# Fitting a minibinder to a DUF4476 protein

The surface in question is a stretch of β-sheet and its neighbouring loops, where aromatic side chains lie among charged ones. It belongs to a DUF4476 domain-containing protein from Flavobacteriaceae, and a 94-residue helical minibinder is modelled against it. All structures and outcomes here are computed predictions, untested by experiment.

Target sequence: MKMKNYFWIIFVLLIITSCQFNKQKEEKYYPFTDLEISAIKKDSENNFEIKDSAAIQEISSFLKKLSSEDLIKGKRLHGAEKLCDIIIKNSTDDDIQIFISSHKKDGITADFLQERQADNFTYFLGRLYDANKFVHLFEKHGLNCDE

Starting binder: VDLDDKDLKIITSAAVFFAKFNKDSKKEALKLVKLFLKKVKDEEKRKKYEKLAKERLEKQEEYLKEIKDEDDILNLADKLIWRVKKIYNRIKKQ

Backbone model:
Amino acid sequence: MKMKNYFWIIFVLLIITSCQFNKQKEEKYYPFTDLEISAIKKDSENNFEIKDSAAIQEISSFLKKLSSEDLIKGKRLHGAEKLCDIIIKNSTDDDIQIFISSHKKDGITADFLQERQADNFTYFLGRLYDANKFVHLFEKHGLNCDE
Amino acid sequence: VDLDDKDLKIITSAAVFFAKFNKDSKKEALKLVKLFLKKVKDEEKRKKYEKLAKERLEKQEEYLKEIKDEDDILNLADKLIWRVKKIYNRIKKQ
């Protein structure tokens, strides 16, 4: 057995220990609690935008019911077909980006991201599985993910 | 039409993630950013965002420390690639 293999095993164990501490802090963060949506945009050439207050309220209510356990991390999905890219314009904090994708095995998913203005980097907030109802909520209000 | 500030922030942010997984990482990532910047007519914008990309690439390890799982870095990279391709395709039509 090569000496590098022992170092990799020890290194992985150290990383797992560190992740336990950081995982506690991460699980307490929930970005939707103070969400105040001013507009919902499809990031496309036609610049479609939802500004109707009733529509915004319904979508906001859905997002506020999500918990940190609903947004799954730590797994990359291969072979996803992109459906659309949505921007949630937030008045109280940085905007939230949502990528809707279709997968043969996992169906419709929504990946939640946030670009933080303080450092101009994009952070992965997690993935919502079984996102058909969420997509239909946008479609109900005229935001279609078809290109 | 020139790249706007949103486009240029996306491109420079993507450079950090591309550099994470490229063997000659920071040089090759900066070359790719410069290929997009050649389409920018405004010389002041071009200089601004080349400088921003260099700064982000120098600080790459500090930035990526906050991302604990490599699969989450790859999830971000996949989404940034999609956005970068959309920007490139829009510019090619012009």

The binder's helix 4 supplies most of the starting contacts, while helix 3 lies along target residues N120 to Y123. Each candidate is made from the best design so far, the incumbent, and compared with it.

## 1. Y63→F

What would you expect Y63→F to do to binding?

Result: Probably weaken it, according to the prediction.

In helix 3, binder Y63 rests against target F121 and Y123 and hydrogen-bonds to the backbone of target T122. Phenylalanine keeps the ring but lacks the hydroxyl. The candidate cannot be placed reliably, which suggests that the hydrogen bond matters.

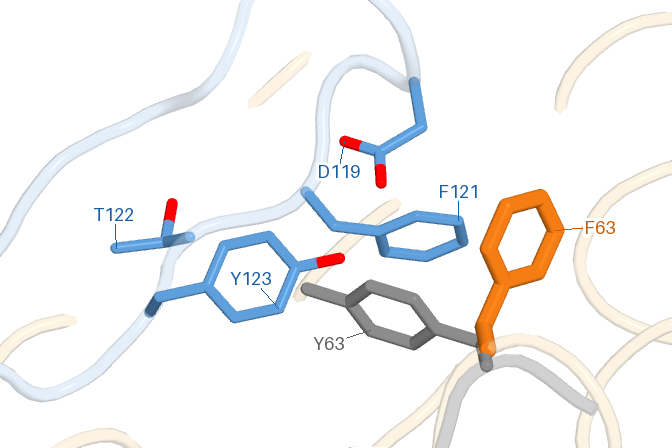
Y63→F laid onto the earlier pose near target F121, T122 and Y123, with the old side chain gray, the new one orange and target residues blue. The close-ups each come from a single predicted structure, whose polar contacts are dashed; the text counts only contacts that most of the models share.

## 2. K9→R

True or false: K9→R changes predicted binding very little.

Result: False; modelled binding improves, and R9 is carried forward.

In helix 1, lysine only grazes target E115 and N120. Arginine forms a salt bridge with the first and a hydrogen bond with the second, plausibly because its broad guanidinium group can serve both.

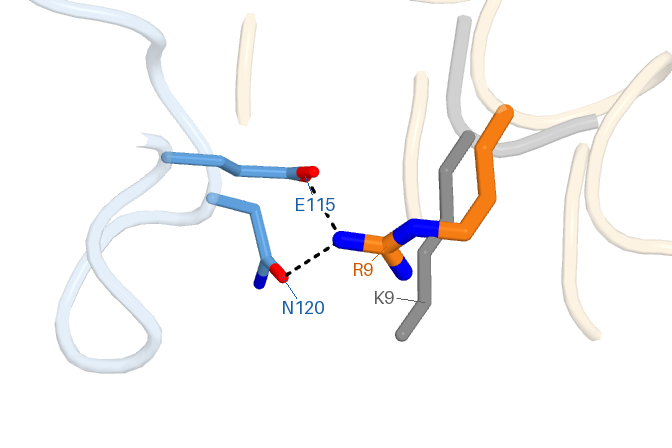
K9→R beside target E115 and N120, with the old binder laid onto the new pose.

## 3. L37→A and W82→Y

Should L37→A with W82→Y go into an affinity-maturation round?

Result: No; the pair is predicted to undermine binding severely.

Binder L37, in helix 2, has no steady target contact, while W82, in helix 4, lies against target K82 and F99. With both made smaller, no dependable pose emerges, and either could be responsible.

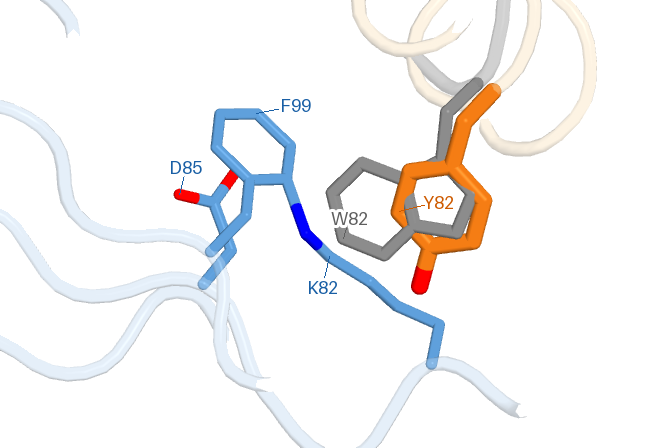
W82→Y near target K82, D85 and F99.

## 4. K79→H and W82→Y

Is binding predicted to be weaker or stronger with K79→H and W82→Y?

Result: Stronger, as computed. Both mutations join the incumbent.

In helix 4, H79 keeps lysine's contacts with target F99, D111 and L113, trading the D111 salt bridge for a hydrogen bond. Being mostly neutral, it may ease repulsion from target R127. Binder Y82 still meets target K82 and F99 and adds a hydrogen bond to target D85. Neither mutation can be credited alone.

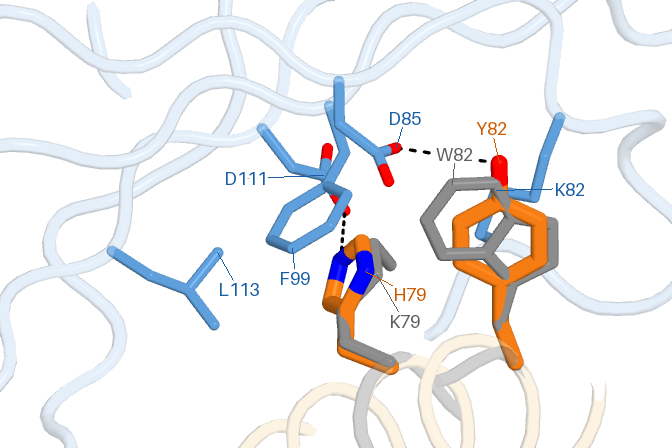
K79→H and W82→Y among target K82, D85, F99, D111 and L113.

## 5. S25→G and Y63→E

Do S25→G and Y63→E bring a predicted gain in affinity?

Result: No, computed affinity falls sharply.

The binder's placement becomes uncertain. Glutamate removes the ring that met target F121 and Y123, a plausible cause, although glycine could also loosen the binder loop where S25 sits without steady target contact.

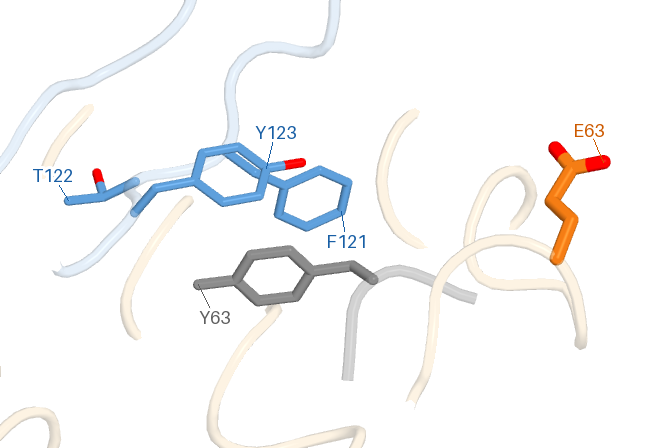
Y63→E laid onto the earlier pose beside target F121, T122 and Y123.

## 6. D72→E and Y82→D

How does the candidate with D72→E and Y82→D stack up against the incumbent?

Result: Far behind on predicted binding.

In helix 4, E72 gains a salt bridge to target K73 but loses aspartate's hydrogen bond to the backbone of target G74. Binder D82 gives up target D85 and F99 and only brushes target K82. The binder shifts, and the two effects cannot be separated here.

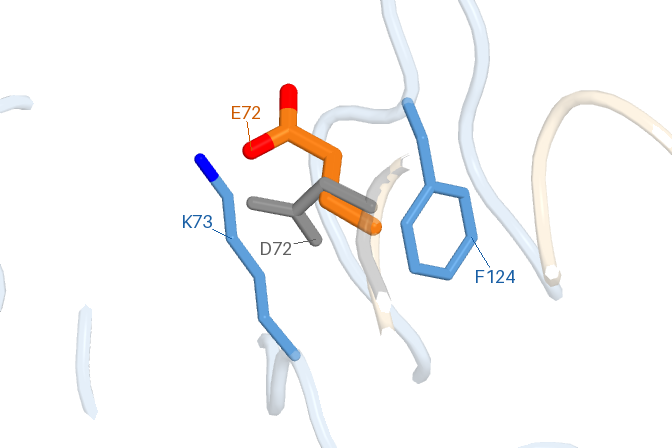
D72→E near target K73 and F124, with the old binder laid onto the new pose.

## 7. D72→E

What effect on binding would you expect from D72→E alone?

Result: A large predicted weakening.

Again the bond to target G74 gives way to a salt bridge with target K73. The binder moves, and its N75 switches backbone partners from target K75 to G74. One extra methylene seems enough to upset the fit along this loop.

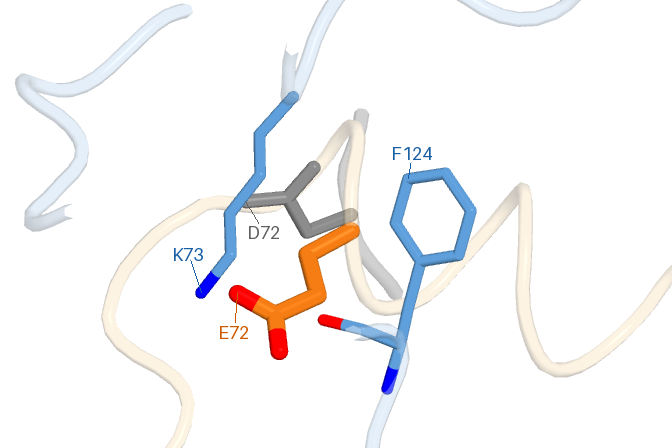
D72→E beside target K73 and F124, with the old binder overlaid on the new pose.

## 8. R83→L

True or false: R83→L leaves modelled binding much as it is.

Result: False; predicted binding improves, and L83 is kept.

Both side chains reach from helix 4 to target F99. Leucine may suit that ring by covering it without bringing a charge along. Binder L76 also regains contact with target L113, while binder Y82 loses its hydrogen bond to target D85, so that bond appears dispensable.

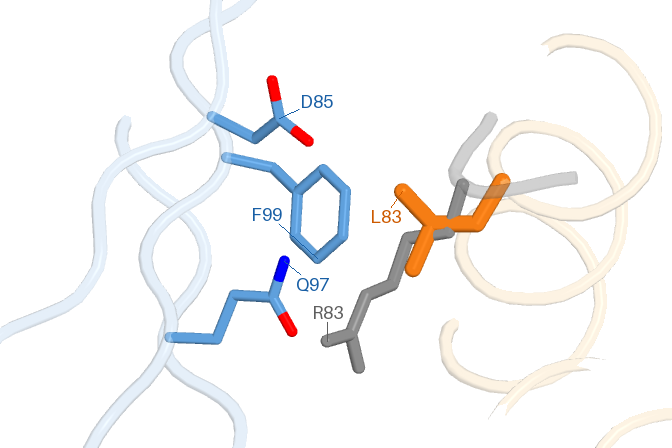
R83→L near target D85, Q97 and F99, with the old binder laid onto the new pose.

## 9. R9→T

Does R9→T belong in an affinity-maturation round?

Result: No; it is expected to weaken binding.

Threonine touches target E115 and N120 but, being short and neutral, makes neither arginine's salt bridge nor its hydrogen bond. The pose changes, and binder K6 leaves target D43 for D95, coming close to the like charge of target K89.

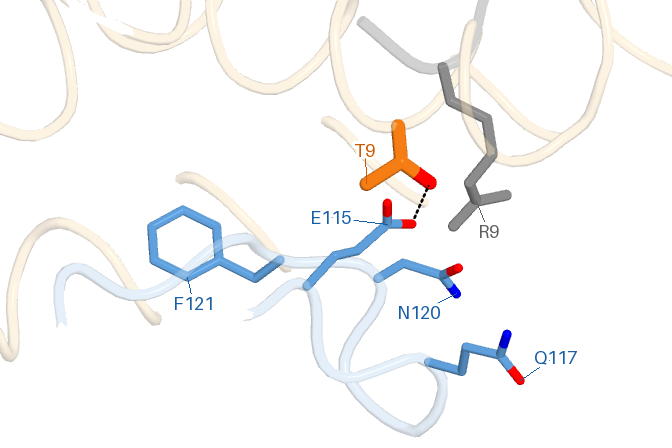
R9→T with target E115, Q117, N120 and F121.

## 10. H79→W and Y82→T

Weaker or stronger in the prediction: the binder with H79→W and Y82→T?

Result: Much weaker, as modelled.

No trustworthy pose is found. Tryptophan may crowd the space among target K82, F99, D111 and L113, while threonine removes a ring that met target K82 and F99. Either or both could be at fault.

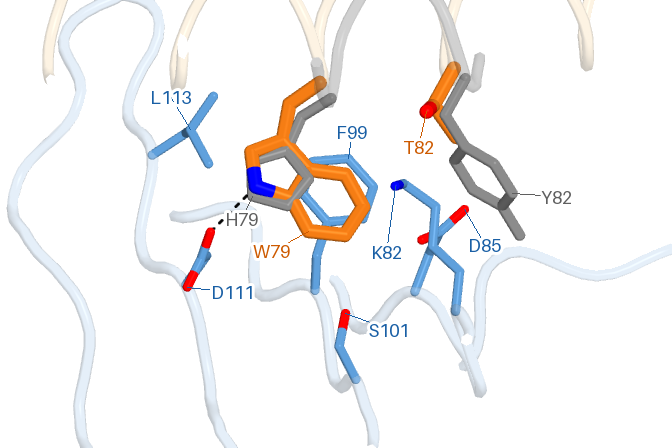
H79→W and Y82→T among target K82, D85, F99, D111 and L113.

## 11. T12→I

Is T12→I predicted to be a gain-of-affinity mutation?

Result: No, modelled affinity drops steeply.

Binder T12, in helix 1, makes no lasting target contact, and the isoleucine candidate has no reliable placement. The contacts do not explain this loss.

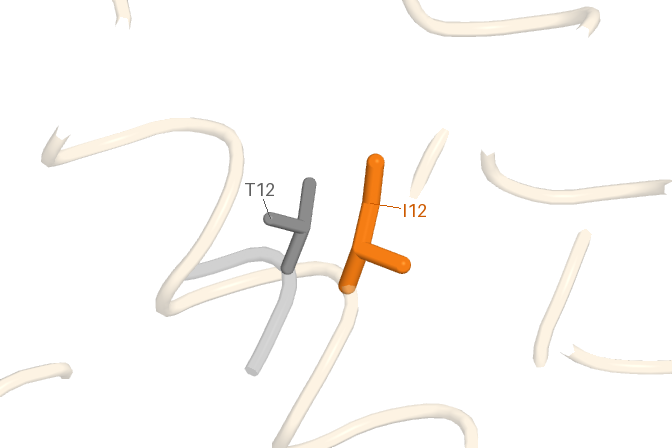
T12→I, with no target residue close enough to draw.

## 12. D72→E

How does D72→E compare with an incumbent that now carries L83?

Result: Far behind it in computed binding.

Glutamate keeps contact with target F124 but loses both target K73 and the bond to the G74 backbone. As the binder shifts, its D71 leaves target R76 and its N75 again changes backbone partners.

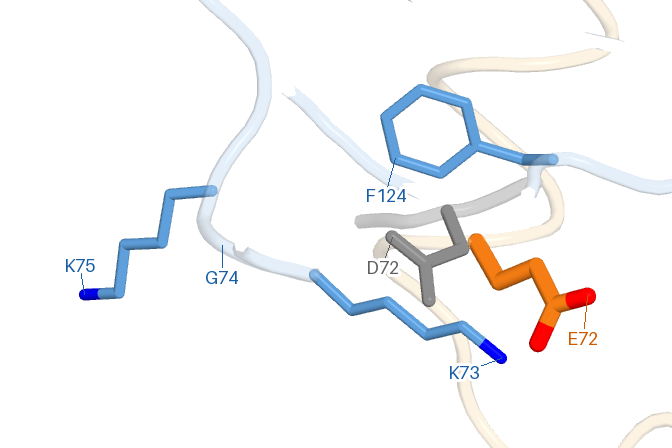
D72→E with target K73, G74, K75 and F124.

## 13. L37→A

What, if anything, would you expect L37→A alone to do to binding?

Result: Weaken it greatly, the prediction says.

Neither side chain steadily touches the target, yet the pose moves and binder L76 loses target Y123 and F124. Leucine may support the binder's helical bundle from within. This mutation could therefore account for candidate 3.

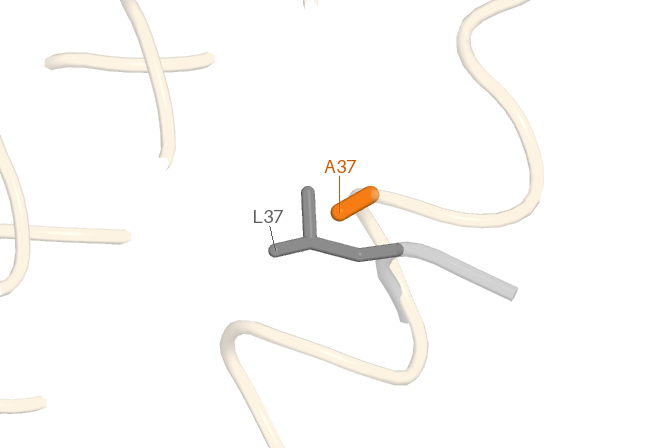
L37→A, with no target residue near enough to show.

## 14. A14→G

True or false: A14→G makes little difference to predicted binding.

Result: True; modelled binding is about level, and the incumbent stays.

This helix 1 position has no steady target contact before or after. The pose shifts, and binder D78 moves its salt bridge from target R76 to target K82, perhaps an even trade.

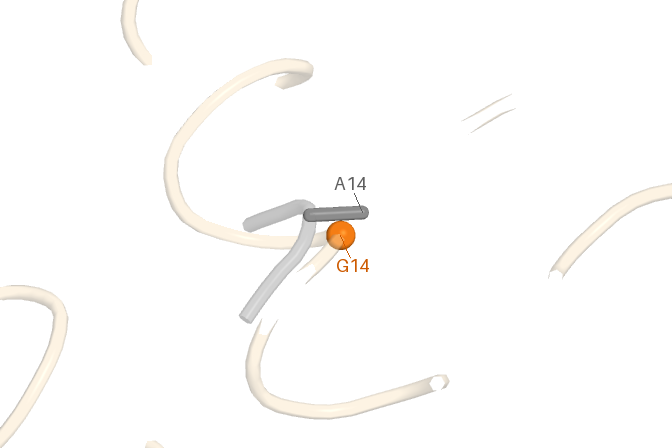
A14→G, with no target residue within drawing range.

## 15. D72→Q

Should D72→Q go forward to affinity maturation?

Result: No; predicted binding suffers badly.

Glutamine touches target K73 but loses F124 and the G74 backbone bond, and the binder is displaced. Since charged glutamate and neutral glutamine both fare poorly, their extra length is the likely problem.

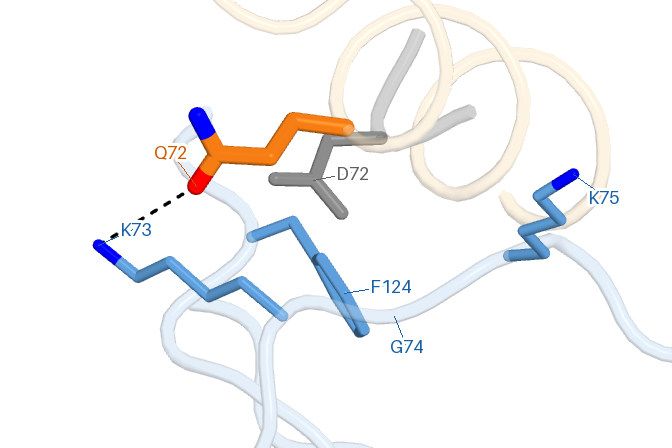
D72→Q with target K73, G74, K75 and F124.

## 16. F18→N

Is modelled binding weaker or stronger with F18→N?

Result: Far weaker, by prediction.

In helix 1, F18 only skims target W8, and asparagine has no stable target contact. Elsewhere, binder K59 loses target F121 and binder L76 loses target F124, though other contacts form. So faint a direct contact hardly explains the drop; the ring may matter for the binder's own packing.

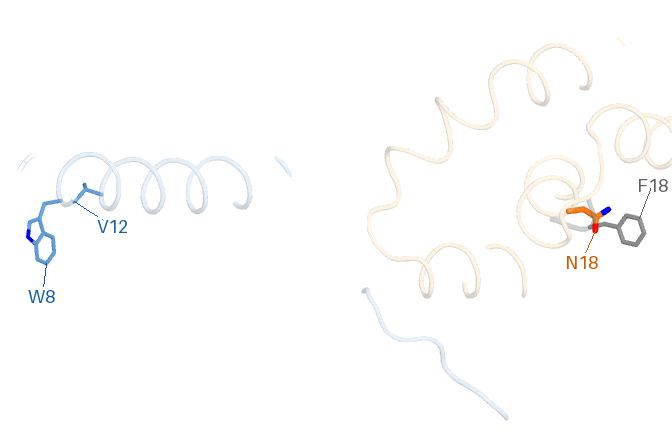
F18→N near target W8 and V12.

## 17. A77→E

Does A77→E raise predicted affinity?

Result: No, it greatly reduces computed affinity.

Binder A77 sits in helix 4 without steadily touching the target, and the candidate has no convincing pose. The contacts offer no explanation, though a larger, charged side chain may not fit here.

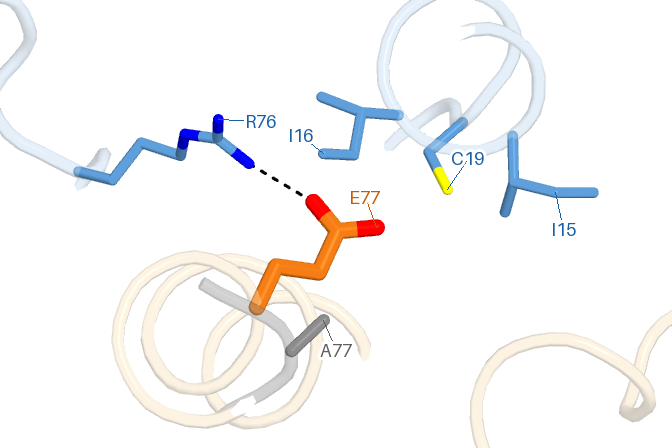
A77→E near target I15, I16, C19 and R76.

## 18. D69→N

Where does D69→N stand against the incumbent?

Result: Behind it on predicted binding.

In the loop before helix 4, asparagine sits more fully against target G74 than aspartate does. The binder moves, and its R9 loses the hydrogen bond to target N120 while salt bridges form to target D43 and E45. These mixed changes give no clear cause.

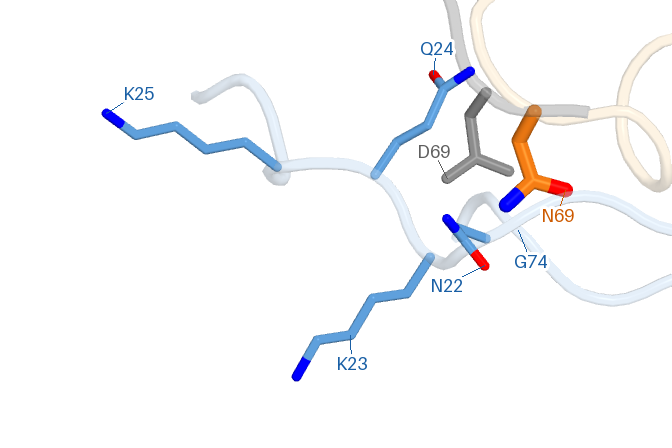
D69→N near target N22, K23, Q24, K25 and G74.

## The final design

The best design is candidate 8, which carries K9→R, K79→H, W82→Y and R83→L. It is predicted to bind far better than the start, with a confidently modelled interface.

Final binder: VDLDDKDLRIITSAAVFFAKFNKDSKKEALKLVKLFLKKVKDEEKRKKYEKLAKERLEKQEEYLKEIKDEDDILNLADHLIYLVKKIYNRIKKQ

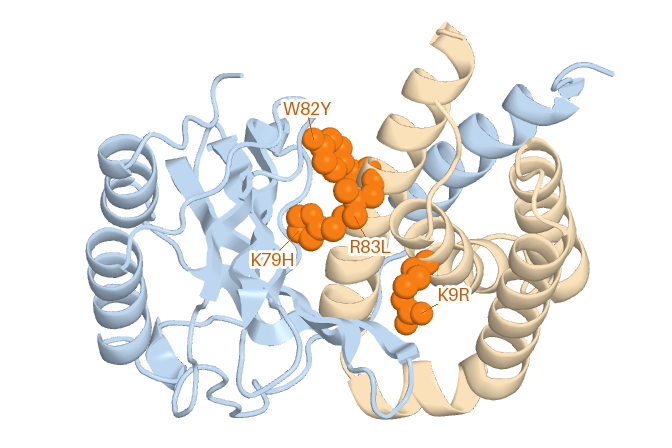
The final complex, with the target pale blue, the binder pale orange and side chains that differ from the start as orange spheres.

## What this target wants

Around target F99, the predictions favor largely uncharged side chains on helix 4: histidine at 79 and tyrosine at 82, supported as a pair, and leucine at 83. Nearby, binder L76 covers target L113, Y123 and F124, although no candidate tests it directly.

They also favor well-placed polar groups: arginine at binder position 9 to span target E115 and N120, tyrosine at 63 to meet the target's aromatic rings and T122 backbone, and a short aspartate at 72 for the backbone of target G74.

The predictions argue against lengthening binder residue 72, even for a new salt bridge, and against removing the Y63 hydroxyl, shortening R9 or swapping D69 for asparagine. They also favor keeping binder T12, F18, L37 and A77, which have little or no target contact yet prove very costly to replace with the residues tried.